# Tuning a nanobody against enterobactin synthase component D

The target is enterobactin synthase component D from the Telluria group.

Target sequence: MPATIQRSVQKRKAEFFFGRLAAALAIKEYGHAAVEVTIGAMREPVFPPALAGTITHTGTVAAAVVLPAYCCQGLGIDIEQPIAPNSIDSVEQMVLGPSERILLAGLAQLPYPTALALVFSAKESFYKAVARAAGRIFDFSALRLETIDLSAQRLRFVTQEALCADWPIGSRCEIGFSLLASGEVLTAFSW

Starting nanobody, numbered sequentially along the chain: QVQLQESGGGLVQPGGSLRLSCAASGDFDKVSAMGWYRQSPGKQRELVATILPFGDEHHVYSVKGRFTISRENAKNAWYLQMNSLKPEDTGVYYCHALQRGGKSSWGQGTQVTVSS

Predicted structure:
Amino acid sequence: MPATIQRSVQKRKAEFFFGRLAAALAIKEYGHAAVEVTIGAMREPVFPPALAGTITHTGTVAAAVVLPAYCCQGLGIDIEQPIAPNSIDSVEQMVLGPSERILLAGLAQLPYPTALALVFSAKESFYKAVARAAGRIFDFSALRLETIDLSAQRLRFVTQEALCADWPIGSRCEIGFSLLASGEVLTAFSW
Amino acid sequence: QVQLQESGGGLVQPGGSLRLSCAASGDFDKVSAMGWYRQSPGKQRELVATILPFGDEHHVYSVKGRFTISRENAKNAWYLQMNSLKPEDTGVYYCHALQRGGKSSWGQGTQVTVSS
């Protein structure tokens, strides 16, 4: 039992670069028969019932995470490149509210395109983890960034609307992140 | 790449309605979010409404005051229904797609004019 979990965690790290192929290999490592990961009704990947998993990719990097289904009610990951310079203004408007703009403007430790990508990615990871439970779409304004802790690699958010019984207005969550050596930001959230 | 084409703009009296359409072609699978922006004379382009691509329906929508943004997955299209239009709603309306990697794609724009 513990050895199986340890192998799957290590295998998960190795599979961040190969989307669906990595997910298939991780499933095989957990001792499941070869199983195709398909596309569900919400455009999410569909994993075997005993597993929870998700896929994310850029044009050059792919990642997947697979966990036992009993570990979480929802799981989301997301990987993004720093926001392109000519897209900064539009992405700011789409993703950030006024207080979040002030918070990011004061964050000297990260280049702004990276900081913006980080918040965008975190909100995407939350959406992926919660959308099925919410049973409806919601946009970036449903979350408000409260704090960024670079040393702990955590972002804290507060919900701005009721999404479902488990996520009433004013709920807090922490979303983990990593800044990859190749320049991308990776975010992960489970609940 | 995603290519975007707007339609549905025009002249309308105050209190009237318009429905803007945006048709997307190309690499639509790379789109992370969709929306509408507006630019009034002498002002910066501003966000009007956003909709995320995920959902379990062929048609999903979000209400933003007098405006409703909606999406039709089968057609790779999204729409802006504008009701109770006011003169201050006059401007050029652009559809927008945010792609993975943080890159924006824009349509050419469609003029909306609200005047008596």
């Amino acid at each position: 039992m513990p050895a199986t979990i340890q192998r799957s965690v290590q295998k998960r790290k190795a599979e961040f670069f190969f989307g669906r192929l990595a997910a298939a290999l991780a499933i095989k490592e957990y001792g499941h028969a070869a199983v195709e990961v398909t596309i569900g009704a919400m455009r999410e990947p569909v994993f075997p019932p005993a597993l929870a998993g998700t896929i994310t990719h850029t044009g050059t990097v792919a990642a997947a995470v697979v966990l036992p289904a009993y570990c979480c009610q929802g799981l989301g990951i997301d990987i993004e490149q720093p926001i392109a310079p000519n897209s900064i203004d539009s992405v700011e408007q789409m993703v950030l509210g006024p207080s979040e703009r002030i918070l990011l403007a004061g964050l000297a430790q990260l280049p702004y395109p990276t900081a913006l990508a980080l918040v965008f990615s975190a909100k995407e990871s939350f959406y992926k983890a919660v959308a099925r439970a919410a049973g409806r779409i919601f946009d970036f304004s449903a979350l408000r960034l409260e704090t960024i802790d670079l040393s702990a690699q955590r972002l804290r958010f507060v919900t701005q609307e009721a999404l479902c019984a488990d996520w009433p207005i004013g709920s807090r969550c922490e979303i983990g992140f990593s800044l990859l050596a190749s320049g991308e930001v990776l975010t992960a959230f489970s609940w | 790449q995603v290519q975007l084409q707007e339609s549905g703009g025009g002249l309308v009296q105050p209190g009237g309605s318009l429905r803007l359409s945006c048709a997307a072609s190309g690499d639509f699978d790379k789109v992370s979010a969709m929306g509408w922006y507006r630019q009034s004379p002498g002002k910066q382009r501003e966000l009007v409404a956003t909709i995320l691509p995920f959902g379990d329906e062929h048609h999903v929508y979000s209400v933003k005051g007098r405006f409703t943004i909606s999406r039709e997955n089968a057609k790779n299209a999204w729409y802006l229904q504008m009701n109770s239009l006011k003169p201050e709603d006059t401007g050029v309306y652009y559809c927008h797609a945010l792609q993975r990697g943080g890159k924006s794609s824009w349509g050419q724009g469609t003029q909306v004019t609200v005047s008596s």

Every structure and binding effect here is a computer prediction, not a measurement.

## Trial 1: L52F/G55Y

What is the verdict on L52F/G55Y in the nanobody's CDR2? It is predicted to be neutral, so the starting design remains the current lead. F52 keeps leucine's contacts with target Y127, D139 and F140 and adds K123, E124 and F138, while Y55 reaches target E44. Binder backbone hydrogen bonds also shift, with losses at F54 and G101 that may offset the gains.

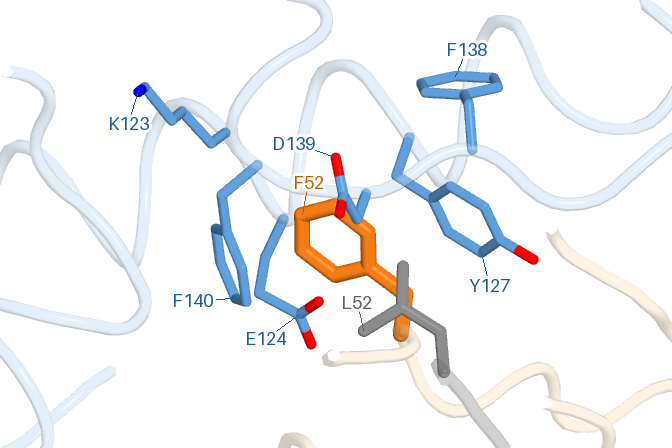
L52F beside target Y127, D139 and F140, with the old side chain gray, the new one orange and target residues blue. These views use one predicted model apiece and draw its polar contacts as dashes; the text follows the consensus of the predictions, so the two can differ.

## Trial 2: F28M/L52F/G102P

What does F28M/L52F/G102P mean for binding? Predicted binding drops sharply, leaving no reliable pose. L52F was tolerated alongside G55Y, and F28 in CDR1 has no lasting target contact. That casts suspicion on proline in CDR3, which could distort the backbone where G102 bonds to target S87, though the change is not tested alone.

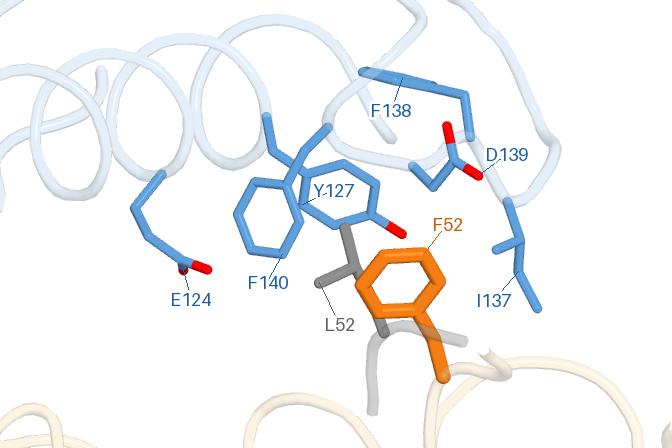
L52F with target Y127, D139 and F140.

## Trial 3: L52M

Which way does binding move with L52M? Upward, by prediction, making this the current lead. M52 meets the same target residues, Y127, D139 and F140, while binder F54 loses its backbone bond to Y127. Flexible methionine may fit between the aromatic rings more comfortably, but the contacts show no clear gain.

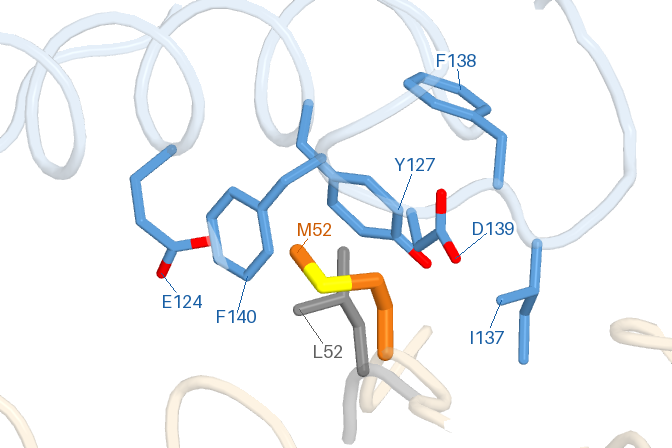
L52M among target Y127, D139 and F140.

## Trial 4: D56E

Might D56E be expected to bind more poorly? Yes, poorer binding is expected, and the change is dropped. Neither acid holds a steady target contact from this CDR2 position, so the contacts leave the decline unexplained.

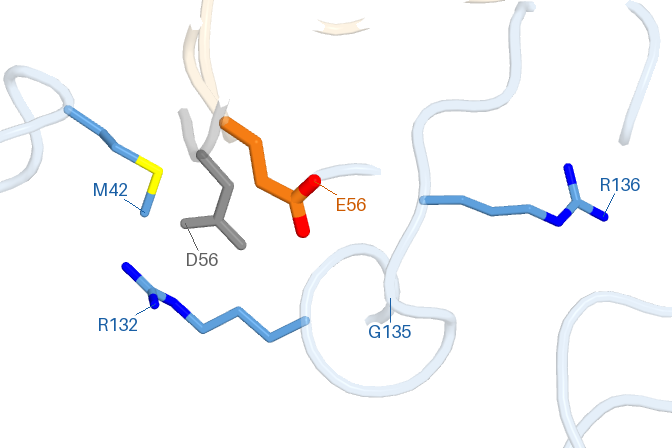
D56E with target M42, R132 and R136.

## Trial 5: S32K

Is S32K an upgrade on the current lead? Yes, it is a predicted upgrade and is carried forward. Serine in CDR1 simply rests against target F120. Lysine keeps that contact, reaches E124 and forms salt bridges with D78 and E80. Matching this acidic patch probably outweighs having the target's positive K128 nearby.

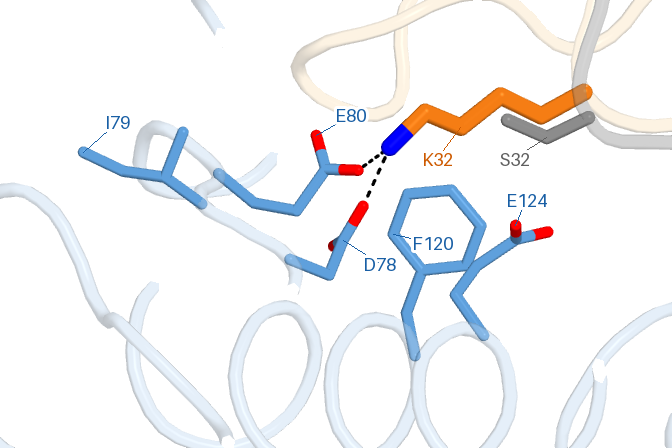
S32K with target D78, E80, F120 and E124.

## Trial 6: D56M

Does D56M favor or disfavor binding? The prediction disfavors it, so aspartate stays. In the current lead, D56 lies against target M42, which methionine only grazes, and binder K32 loses its contact with target E124. Since glutamate also fared worse, the shorter side chain may suit this loop better.

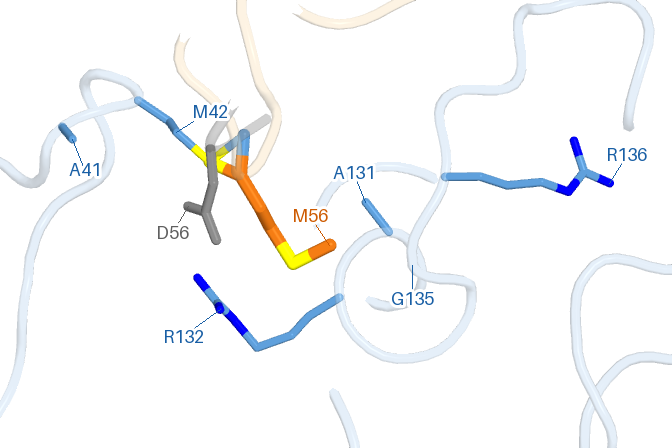
D56M with target A41, M42 and R132.

## Trial 7: K30S/F54Y

What is the call on K30S/F54Y? It is computed to be beneficial, and both changes join the current lead. Position 30 in CDR1 makes no lasting contact either way. In CDR2, Y54 keeps phenylalanine's contact with target Y127, adds K128 and hydrogen-bonds to E124. The new hydroxyl is a plausible contributor, although the two changes cannot be separated.

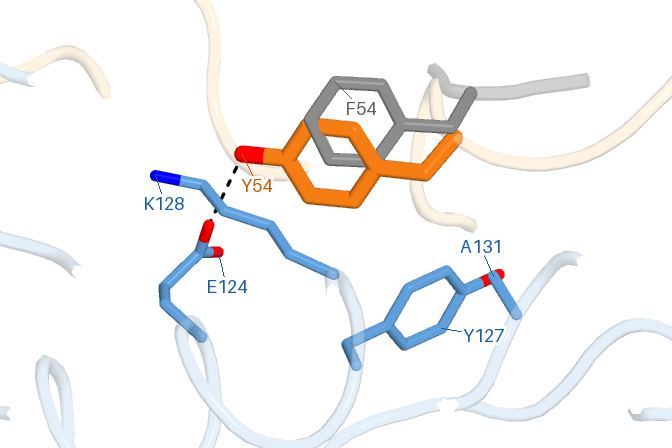
F54Y beside target E124, Y127 and K128.

## Trial 8: K32N

What consequence does K32N have? Reduced binding is predicted, so lysine remains. Asparagine still touches target F120 and E124 and hydrogen-bonds to E80, but the salt bridges to D78 and E80 disappear. A neutral polar group seems a poor substitute for positive charge here.

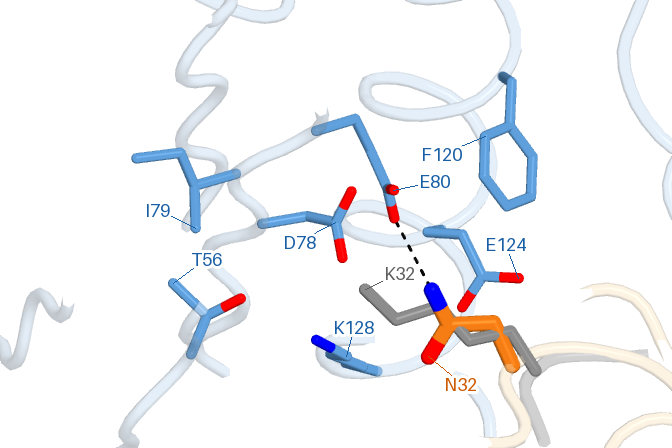
K32N with target D78, E80, F120 and E124.

## Trial 9: S104F

Where does S104F take binding? Steeply downward in the prediction, and it is discarded. S104 in CDR3 hydrogen-bonds to target S87 through its backbone and to S90 through its side chain. Phenylalanine trades those bonds for packing against S90 and V91, and binder K64 loses its salt bridge to target D139. This helix surface appears to prefer a small polar partner.

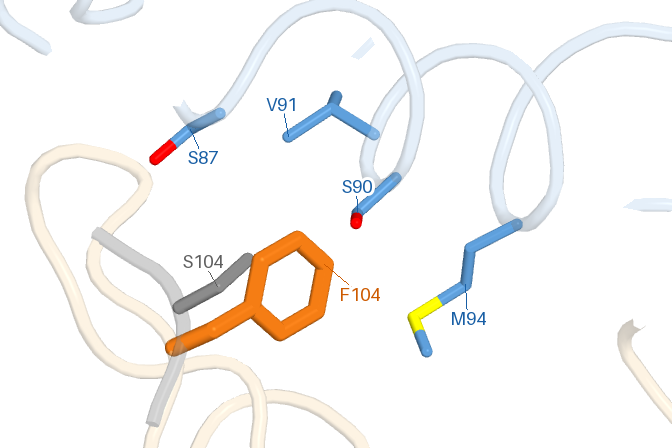
S104F beside target S87, S90 and V91.

## Trial 10: L98M/R100K/G101V

Should we expect weaker binding from L98M/R100K/G101V? Yes, far weaker binding is expected, with no dependable pose. In the current lead's CDR3, L98 contacts target V91, M94 and F120, R100 lies against H57, and G101's backbone bonds to E80. Branched valine may not allow glycine's backbone shape, but any of the three changes could be responsible.

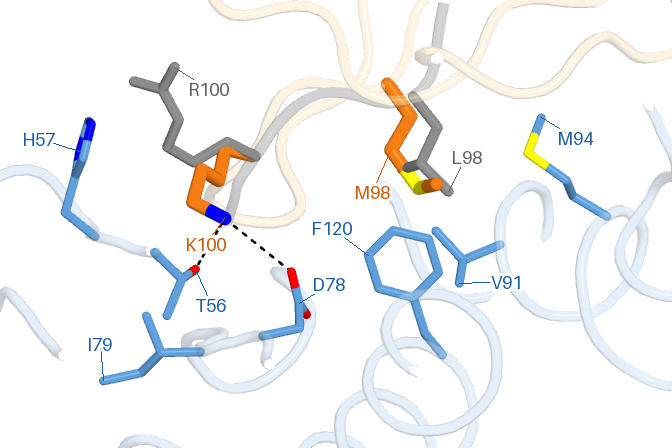
R100K and L98M with target H57, V91, M94 and F120.

## Trial 11: Y54L/H59E/L98A

Does Y54L/H59E/L98A improve on the current lead? Yes, it is a computed improvement, and all three changes are kept. L54 gives up the bond to target E124 but stays against Y127 and K128, with its backbone bonding to Y127. E59 in CDR2 abandons histidine's contacts with target G135 and R136, and A98 only brushes M94 and F120.

Elsewhere, binder A33 meets target M94, V60 meets I137, and H96 hydrogen-bonds to S90. Smaller side chains may let the surfaces settle together, though no single change can claim the credit.

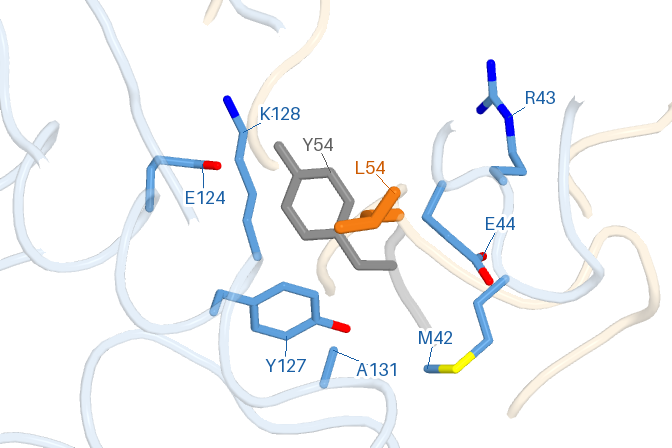
Y54L with target E124, Y127 and K128.

## Trial 12: T50K/L54V/G101S

Does T50K/L54V/G101S help or hinder binding? It is predicted to hinder it greatly. In CDR2, K50 bonds to the backbone of target M94 but loses threonine's contact with F140, and the shorter V54 lets go of Y127 and K128. S101 lacks glycine's backbone bond to target E80. The damage could come from any or all of these sites, and none of the changes is kept.

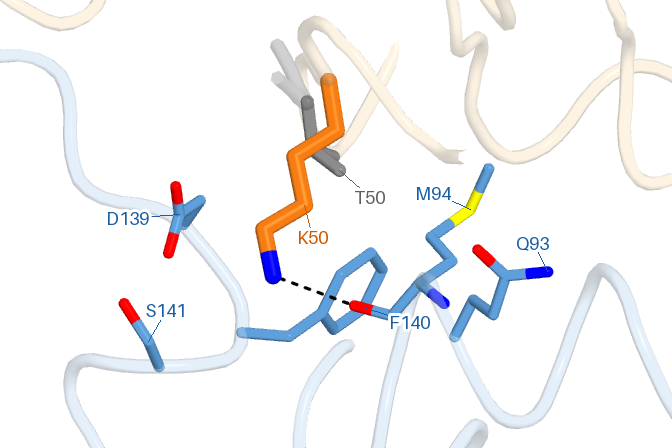
T50K near target M94, D139 and F140.

## Trial 13: D56Y/G101F

What is the verdict on D56Y/G101F? It is strongly detrimental as modelled, and no trustworthy pose emerges. D56 only skims target M42 in the current lead, whereas G101 bonds to E80. A ring at 101 could crowd that backbone contact, but earlier replacements of D56 also cost predicted binding, so the blame is uncertain.

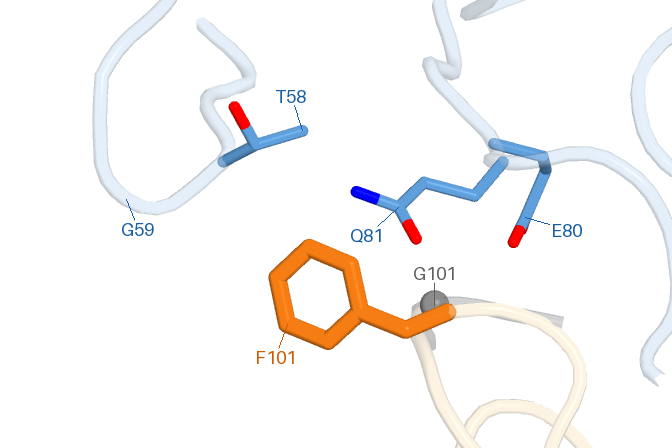
G101F with target T58, E80 and Q81.

## Trial 14: A33K

How does A33K affect binding? Predicted binding is greatly reduced, so alanine stays. K33 in CDR1 keeps the contacts with target M94 and F140 and even adds a salt bridge to D139. However, binder T50 and M52 both lose contact with F140. A long, charged side chain probably disrupts this hydrophobic cluster by more than the salt bridge repays.

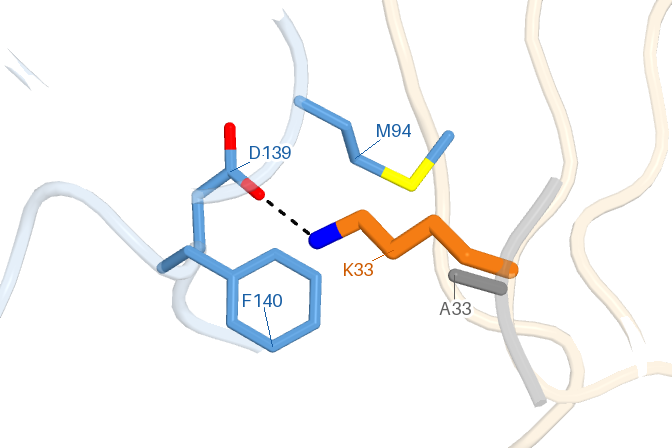
A33K with target M94, D139 and F140.

## Trial 15: G35L/G101Y

In which direction does G35L/G101Y send binding? Far downward, by computation, with no credible pose. G35 in CDR1 lightly touches target M94, and G101 bonds to E80, so added bulk might obstruct either site. Every variant replacing G101 has fared much worse, though always with other changes present.

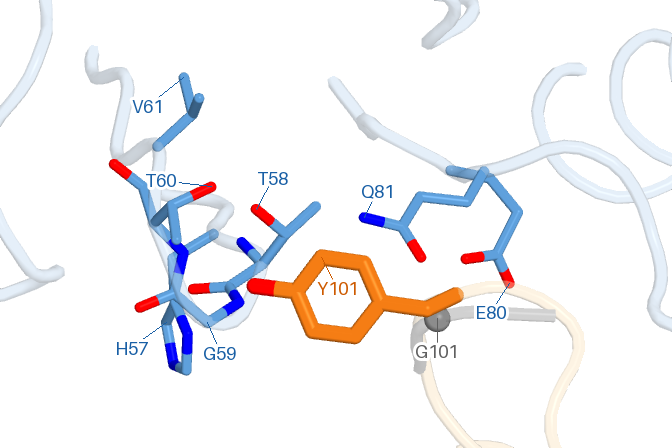
G101Y, with the variant laid onto the earlier design's pose, near target H57, E80 and Q81.

## Trial 16: S104L

Might S104L bind more poorly? Yes, much poorer binding is expected, and serine is retained. In the current lead, both the backbone and hydroxyl of S104 bond to target S87. Leucine loses those bonds and makes only glancing contact with S87 and S90. As with phenylalanine, a larger hydrophobic group seems unable to replace serine's hydrogen bonding.

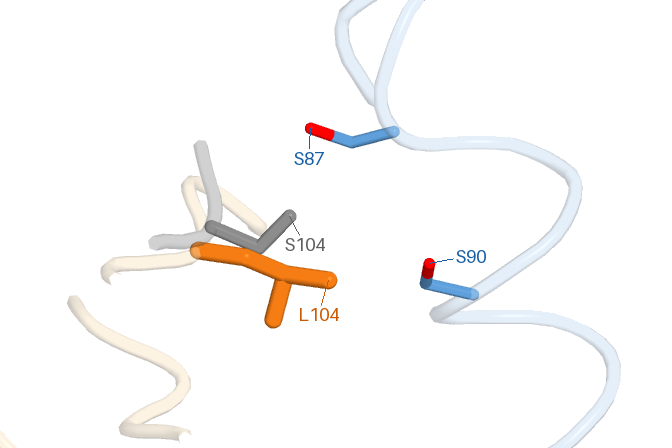
S104L beside target S87 and S90.

## Trial 17: G55H/R100F/S104P

Is G55H/R100F/S104P a step up? No, it is a large predicted downgrade. H55 just brushes target R132, and F100 contacts T58 where arginine met H57. P104, with neither a hydroxyl nor a backbone NH, loses the bonds to target S87, while binder H96 lets go of S90. This fits the other results at 104, although proline's share is not isolated.

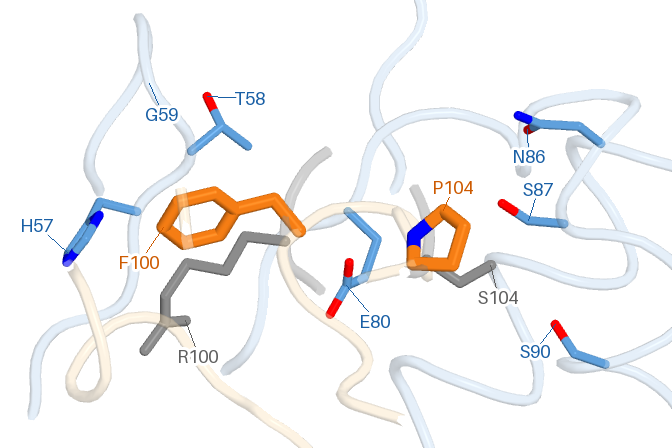
R100F and S104P with target H57, T58, S87 and S90.

## Trial 18: T50R

Does T50R work for or against binding? Heavily against it, according to the prediction. Threonine nestles against target M94, D139 and F140, whereas arginine contacts Y127 and forms a salt bridge with E124 in an altered pose. Binder A33 loses target M94, and L54 loses Y127 and K128. As with lysine at 50, the site seems too tight for a long, charged side chain.

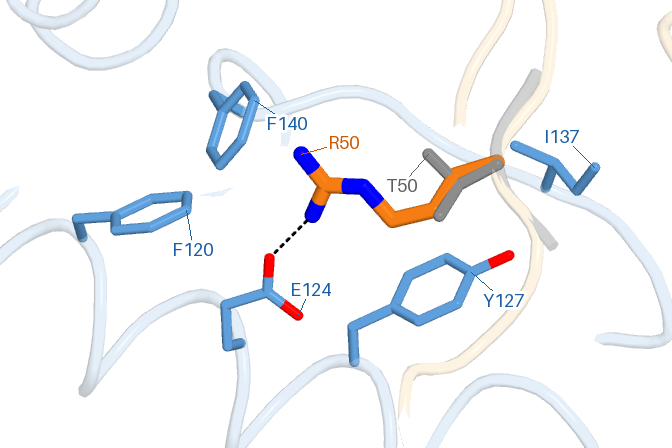
T50R, with the old binder laid onto the new pose, near target E124, Y127 and F140.

## What this target wants from a binder

The best design comes from trial 11. It carries K30S/S32K/L52M/F54L/H59E/L98A and is predicted to bind far better than the start, with a confidently modelled interface.

Final sequence: QVQLQESGGGLVQPGGSLRLSCAASGDFDSVKAMGWYRQSPGKQRELVATIMPLGDEHEVYSVKGRFTISRENAKNAWYLQMNSLKPEDTGVYYCHAAQRGGKSSWGQGTQVTVSS

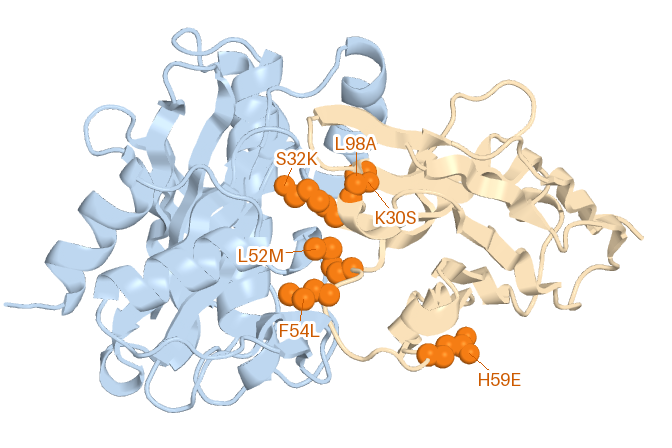
The whole final complex, with the target pale blue, the binder pale orange and side chains that differ from the start as orange spheres.

The predictions favor positive charge at binder position 32, facing target D78 and E80. Around target M94 and F140, they favor compact A33 and T50 beside flexible M52. Leucine at 54 covers target Y127 and K128, and alanine suffices at 98, though both arrive in a combined change.

In CDR3, the predictions favor serine at 104 for bonding to target S87 and, less certainly, glycines at 101 and 102 for backbone bonds to E80 and A84. The untested framework contributes too: binder Y37, R45, L47 and W106 meet target S90 and Q93, while K64 pairs with D139.

The changes to avoid, as modelled, are long, charged side chains at 33 or 50, large hydrophobic ones at 104, and replacements of D56. A new salt bridge appears to pay off only when the surrounding packing survives.